Minibinder design against a Fibrobacter major paralogous domain

The target is a Fibrobacter succinogenes major paralogous domain-containing protein from an unclassified Fibrobacter, possibly just one domain of it.

Target sequence: MVDERDGKIYKTVVIGSQTWMAENLNYADSVQTPSLKERSWCRNDDADECSIFGRLYTWIAAIDSISLANDANDPQNCGYGVVCDRLKDDALALAPVQGVCPNGWHLLSLAEWETLFESVGGCESDFWSVTQNESEDYHGRYAHYVFMTCYADYAFLQGSDRVKSNAMSVRCLED

Starting binder, 64 residues: KKYIKFDFDGEKESRLEQVKIFATAIEKLKEGKGEEAEEAVKKLPPKAQKKAREFLEKLKEELK

Computed backbone of the complex, before any changes:
Amino acid sequence: MVDERDGKIYKTVVIGSQTWMAENLNYADSVQTPSLKERSWCRNDDADECSIFGRLYTWIAAIDSISLANDANDPQNCGYGVVCDRLKDDALALAPVQGVCPNGWHLLSLAEWETLFESVGGCESDFWSVTQNESEDYHGRYAHYVFMTCYADYAFLQGSDRVKSNAMSVRCLED
Amino acid sequence: KKYIKFDFDGEKESRLEQVKIFATAIEKLKEGKGEEAEEAVKKLPPKAQKKAREFLEKLKEELK
């Protein structure tokens, strides 16, 4: 697939009826997408790392928080220290959130990751989900992510939480 | 390849060891060696043991 925003090309894989990005997102245009300003970078601040591993995005960048705040029909503050309605499990079950993904693609929810993780690859990799941690005990500071650990014929997918200011890789699912 | 959702406990370095232990437990249960599977589970951190037993009970039902 080609990201029309910057012309970058990504390998894809079809699993059942769904198409996944098989490479990490490497979108960097902070003028077109202001949510990226100071919220995404290459590993070790090394541009060569981006060509191998894609970019790392804070969760605020991954969800495109400014786009959510400017939604004409349902503006939502989904930033650090806030739990917003749009990124609760019930709202995510009704409609996907594009986030930083290309047009026609979306940032996976935790539920989508847990349902669809077969044949994706990416051992020892951490990926953001669009799902926030809704618990009052976490004060809107944490979001869910997934990681995969491989051993022998097994691949283990685990969901966890990390502070929204951390940066991780992003993969996208076609709408 | 067999894809498994499982919540491990602790730091990244200990996750691989927990994955090895849990994979051993799964193989023992598939071999009909339930007591050996439980002995493997006991090597996991206490929080991971509860989740491992829940998974193995579901697997046991599937094997019937």

The site takes in target residues Glu114 to Ser119, Cys123, Asp126 and most of the strands and loops from Tyr145 to Arg162. All structures and binding changes here are computed predictions, not observations. Each mutant carries swaps in the parent, the best binder so far. The first parent is the starting design, which has no reliable placement on the target.

Mutant 1. With Y3A + F6Y + V19G, computed binding goes down. The swaps strip side chains from the binder's first strand and first helix and add a hydroxyl in a loop. Neither parent nor mutant docks convincingly, so contacts cannot explain the loss.

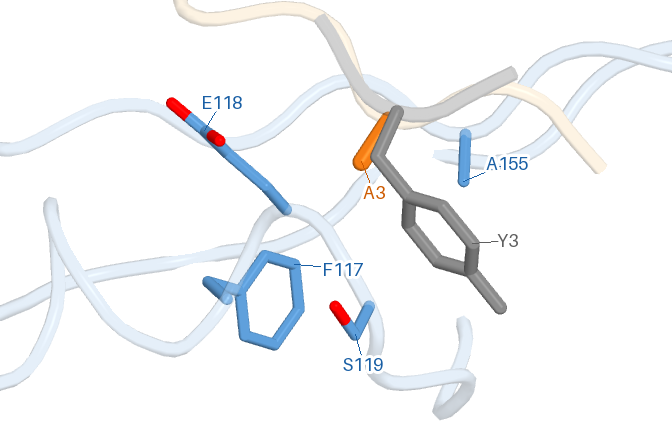
Y3A near target Phe117, Glu118 and Ala155, with the old side chain gray, the new one orange and target residues blue, as in all close-ups. Throughout, dashed lines are the polar contacts of just the one model drawn; the text follows the consensus of the predictions, so the two can differ.

Mutant 2. I4L + F8K is a predicted loss. It reshapes a hydrophobic strand residue and replaces a loop aromatic with a charge. There is still no dependable pose to interpret.

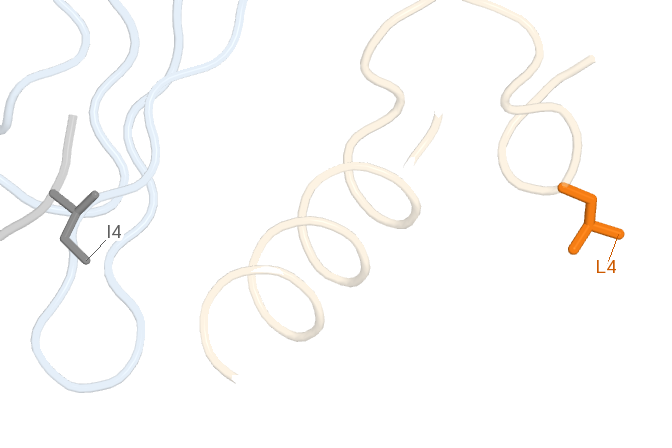
I4L, with the parent laid onto the mutant's pose and no target residue close enough to draw.

Mutant 3. K1L + A23Y + I26M leaves predicted binding about the same. Removing the N-terminal lysine and changing two side chains on the first helix does not settle the binder on the target.

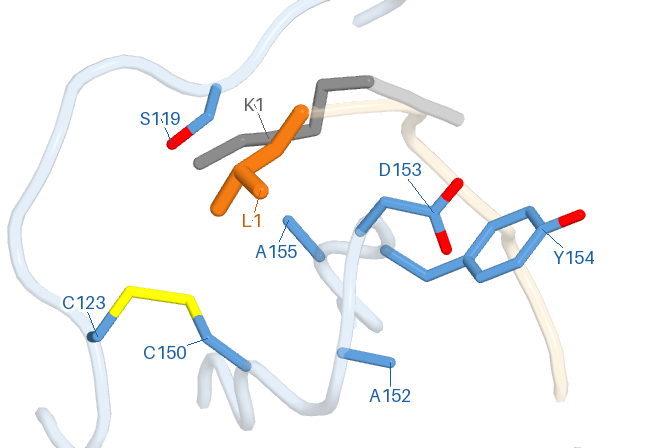
K1L near target Cys123, Cys150, Asp153 and Tyr154.

Mutant 4. Predicted binding is weaker for F8Y + K20Y. Tyrosines in the loop and first helix offer both rings and hydrogen-bonding groups, but the placement stays uncertain and the loss unexplained. The starting design remains the parent.

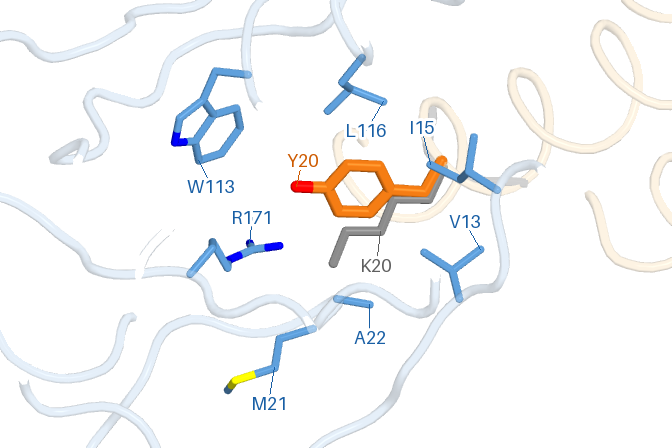
K20Y, with the parent laid onto the mutant's pose, near target Met21, Trp113, Leu116 and Arg171.

Mutant 5. Y3L + F6Y + L16V gives a predicted gain and becomes the parent. A defined interface appears. On the binder's strand, Leu3 nestles against target Leu116, Phe117, Glu118, Met148 and Ala155. In the loop, Tyr6 makes a backbone hydrogen bond with target Leu157 and rests on Gln158, while the helix's Val16 only grazes target Glu124 and Thr149. Leucine plausibly fits this largely hydrophobic patch better than the bulkier tyrosine, though no swap is tested alone.

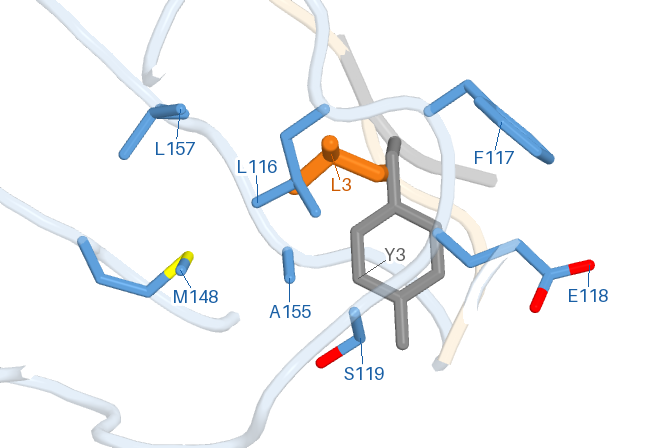
Y3L among target Leu116, Phe117, Glu118, Met148 and Ala155.

Mutant 6. D7W + K51F + K58E sends computed binding sharply down. Binder Asp7, in the loop, and Lys51 and Lys58, in the third helix, have no lasting target contact in the parent, yet the mutant loses its defined pose. The effect may be indirect, through the binder's fold.

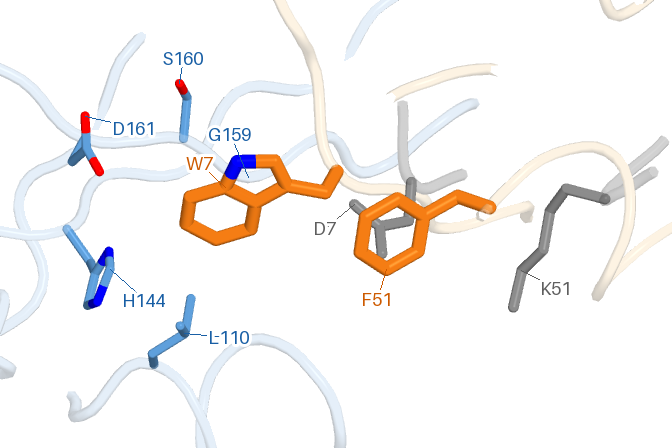
D7W and K51F, with target Leu110, His144 and Gly159 to Asp161.

Mutant 7. D7W + K51F is also a large predicted loss. The pose again becomes unreliable, so K58E is not needed for the damage. Both swaps put aromatics in place of charged residues, but the contacts do not reveal which is responsible.

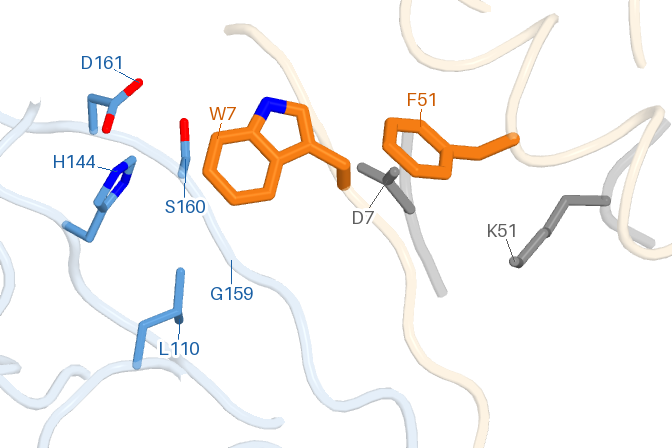
D7W and K51F, shown with target Leu110, His144 and Gly159 to Asp161.

Mutant 8. Predicted binding is much weaker with L3Y + F8K + R15A. In the parent, binder Leu3 occupies the hydrophobic patch, Phe8 lies against target Gln158, and the helix's Arg15 against target Phe147. All are changed, and no clear pose survives. This fits a preference for leucine at position 3 without proving it.

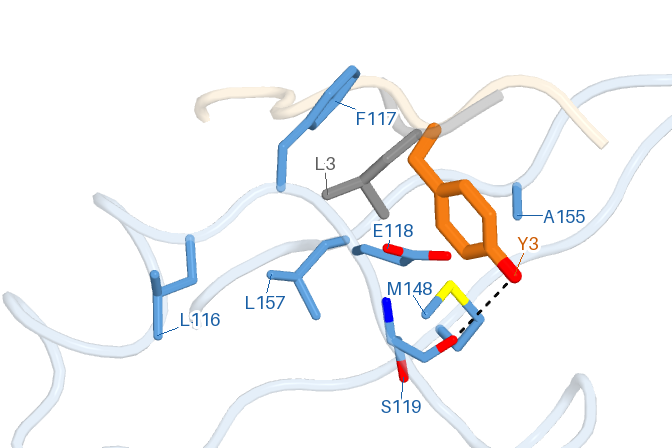
L3Y beside target Leu116, Phe117, Met148 and Ala155.

Mutant 9. V19W + I26V + E27I is predicted to be very harmful. On the parent's first helix, Val19 meets target Thr149 and Phe156, Ile26 touches target Tyr154, and Glu27 hydrogen-bonds to that tyrosine. The mutant has no dependable placement. Tryptophan may crowd this face, while valine shortens the reach to Tyr154 and isoleucine cannot make the side-chain hydrogen bond.

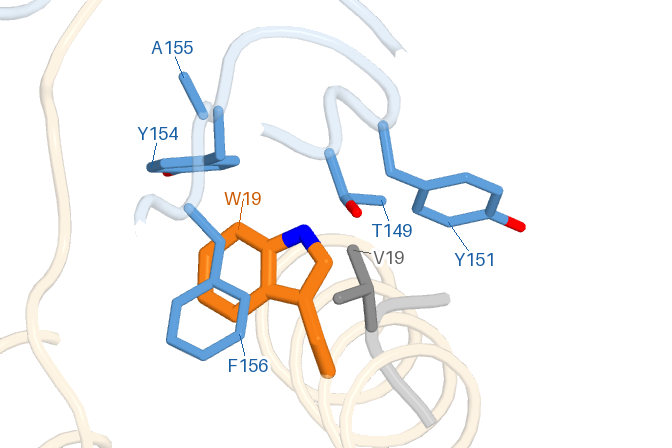
V19W near target Thr149, Tyr151 and Phe156.

Mutant 10. Computed binding falls steeply with L3I + I26V. Both swaps stay hydrophobic, yet the defined pose is lost. Isoleucine branches closer to the backbone than leucine and may fit the patch at target Leu116 and Phe117 poorly, or valine may fall short of target Tyr154. Shape appears to matter as well as hydrophobicity.

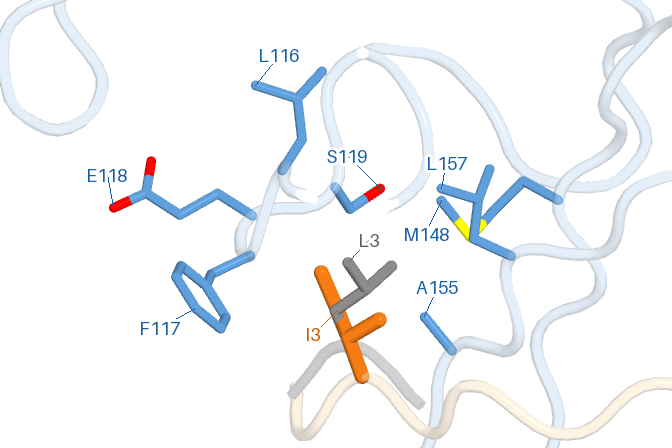
L3I beside target Leu116, Phe117, Met148 and Ala155.

Mutant 11. K5R + F8Y is a predicted loss. On the binder's strand, Arg5 keeps the lysine's hydrogen bonds to the backbone of target Glu114 and Leu116, adds one to that of Trp113, and leans on Glu114. Binder Tyr8 trades packing against target Gln158 for a backbone hydrogen bond. However, binder Lys1 lets go of target Cys150, Ala152 and Tyr154, which may outweigh the new bonds.

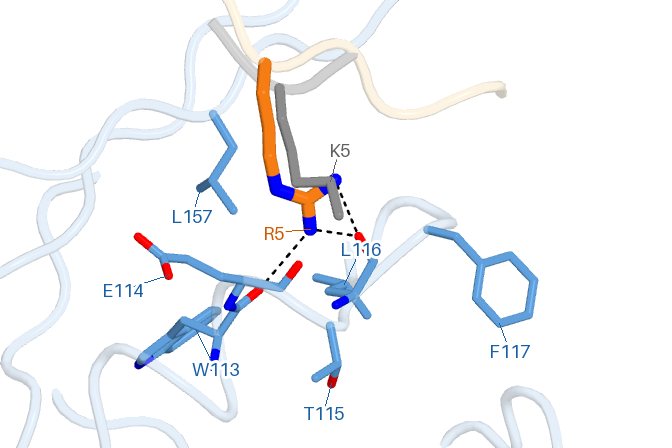
K5R near target Trp113, Glu114 and Leu116.

Mutant 12. With K1R + K20Q, predicted binding is far weaker. The parent's Lys1 lies among target Cys123, Cys150, Asp153 and Tyr154 and hydrogen-bonds to the Ala152 backbone, while its helix residue Lys20 rests on target Tyr151. The mutant no longer docks reliably. Arginine's broad tip may not fit, or the shorter glutamine may cover Tyr151 less well.

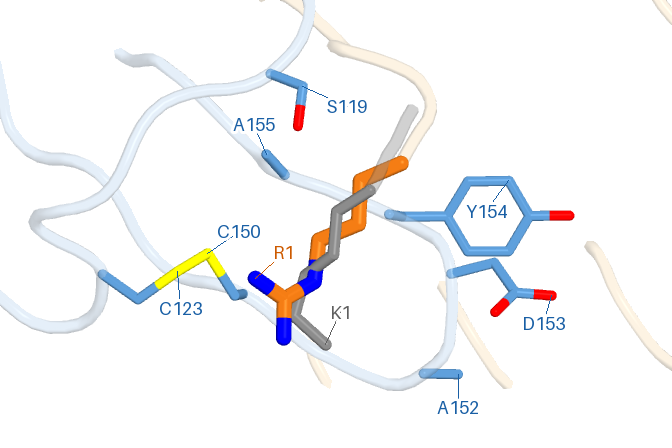
K1R among target Cys123, Cys150, Ala152, Asp153 and Tyr154.

Mutant 13. I4F + I26M is predicted to be harmful. Like isoleucine, binder Phe4 contacts target Tyr154 and Phe156 and pairs with the backbone of Ala155 and Leu157; Met26 still reaches Tyr154. Elsewhere, binder Lys2 loses Tyr154, Arg15 bonds to the target's Gly159 backbone, and Lys12 meets target Phe147 but nears the like-charged Arg162. The new side chains may shift the binder, though the contacts give no clear cause.

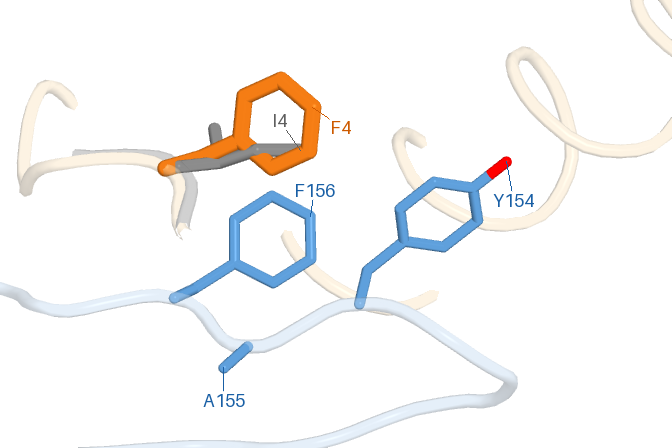
I4F beside target Tyr154, Ala155 and Phe156.

Mutant 14. L3I + V19G + F22Y brings a large predicted loss. The pose is unreliable, as with the earlier L3I. Binder Val19 and Phe22 both cover target Phe156 in the parent. Glycine removes part of that cover and may loosen the helix, and tyrosine adds a polar group to a hydrophobic contact.

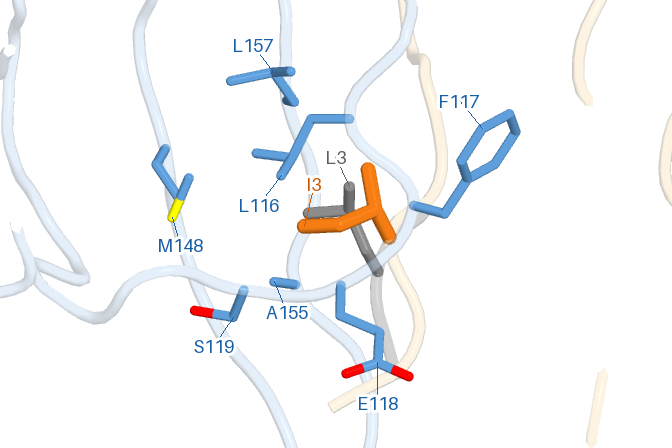
L3I with target Leu116, Phe117, Glu118 and Ala155.

Mutant 15. K12R + R15G raises computed binding greatly, and this mutant becomes the parent. Both swaps are in the first helix. Where binder Lys12 only brushed target Asp126, Arg12 forms a salt bridge with it and lies against Phe147, despite the nearby target Arg162. Gly15 gives up the old arginine's Phe147 contact and makes a backbone hydrogen bond to target Gln158. Binder Lys5 gains target Leu157 and Val19 gains Gln158, while Leu3 loses Met148 and Glu27 its bond to Tyr154. Removing the side chain at 15 may make room for Arg12 and let the helix approach, but the credit cannot be divided.

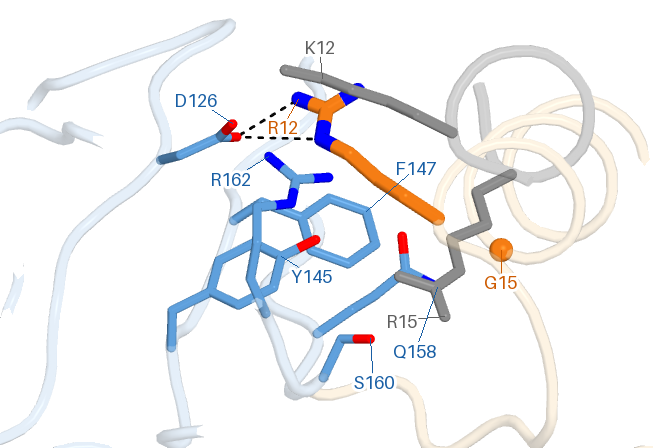
K12R and R15G near target Asp126, Phe147, Gln158 and Arg162.

Mutant 16. Predicted binding is much weaker with K2R + L3R + F55Y. Binder Arg2 keeps the backbone pairing with target Asp153 and Ala155 and the Tyr154 contact. Arg3 still touches target Phe117 and Glu118 and bonds to the latter's backbone, but loses Leu116 and Ala155. Binder Lys5 also loses its hold on target Glu114, Leu116 and Leu157, and Asp7 nears the like-charged Glu114. Position 55, in the third helix, loses a marginal contact with Tyr154. New contacts from binder Gly10 and Val16 do not compensate. A charge at the hydrophobic patch is the likeliest cause.

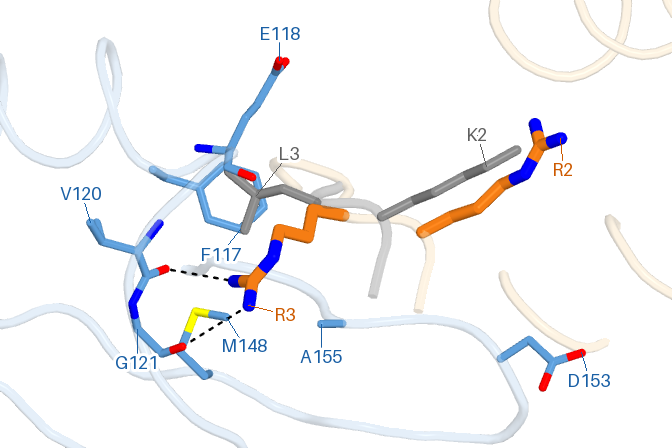
L3R and K2R with target Phe117, Glu118, Asp153 and Ala155.

Mutant 17. R12T + I26F is a large predicted loss. No trustworthy pose remains. Threonine is too short and lacks the charge to replace binder Arg12 at target Asp126 and Phe147, and phenylalanine may be too bulky where Ile26 meets target Tyr154. Either could account for the result.

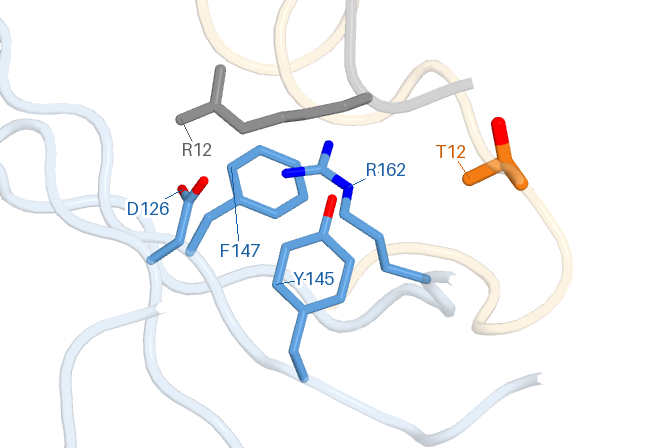
R12T, with the mutant laid onto the parent's pose, near target Asp126, Tyr145, Phe147 and Arg162.

The best design is mutant 15, carrying Y3L + F6Y + K12R + R15G + L16V. Its predicted binding is far stronger than the start's, and its modelled interface is well defined.

Final sequence: KKLIKYDFDGERESGVEQVKIFATAIEKLKEGKGEEAEEAVKKLPPKAQKKAREFLEKLKEELK

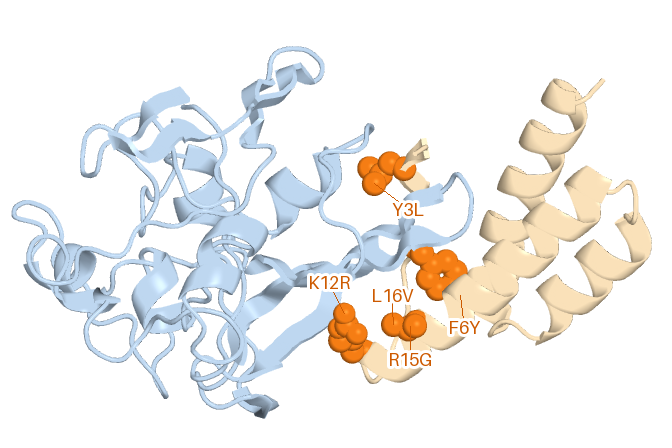
The final complex, with the target pale blue, the binder pale orange and side chains that differ from the start as orange spheres.

The predictions favor a binder strand that pairs, through the backbone of positions 2, 4 and 6, with target Asp153, Ala155 and Leu157. Along it they favor leucine at 3 for target Leu116, Phe117 and Ala155, and isoleucine at 4 for Tyr154 and Phe156. Lysines at 1 and 5 supply hydrogen bonds to the target's backbone, and the loop's Tyr6 and Phe8 lie against target Gln158.

On the first helix, the favored pairing is arginine at 12, for target Asp126 and Phe147, with glycine at 15 beside Gln158. Binder Val19, Phe22, Ala23 and Ile26 give hydrophobic cover to target Phe156, Tyr151 and Tyr154, while Lys20 rests on Tyr151 and Lys30 forms a salt bridge with target Asp153.

The predictions argue against tyrosine, isoleucine or arginine at 3, arginine at 1 or 5, resizing 4, 19 or 26, shortening 12, and aromatics at 7 and 51 together. Each of these warnings rests on combined swaps, so none is established for a single position.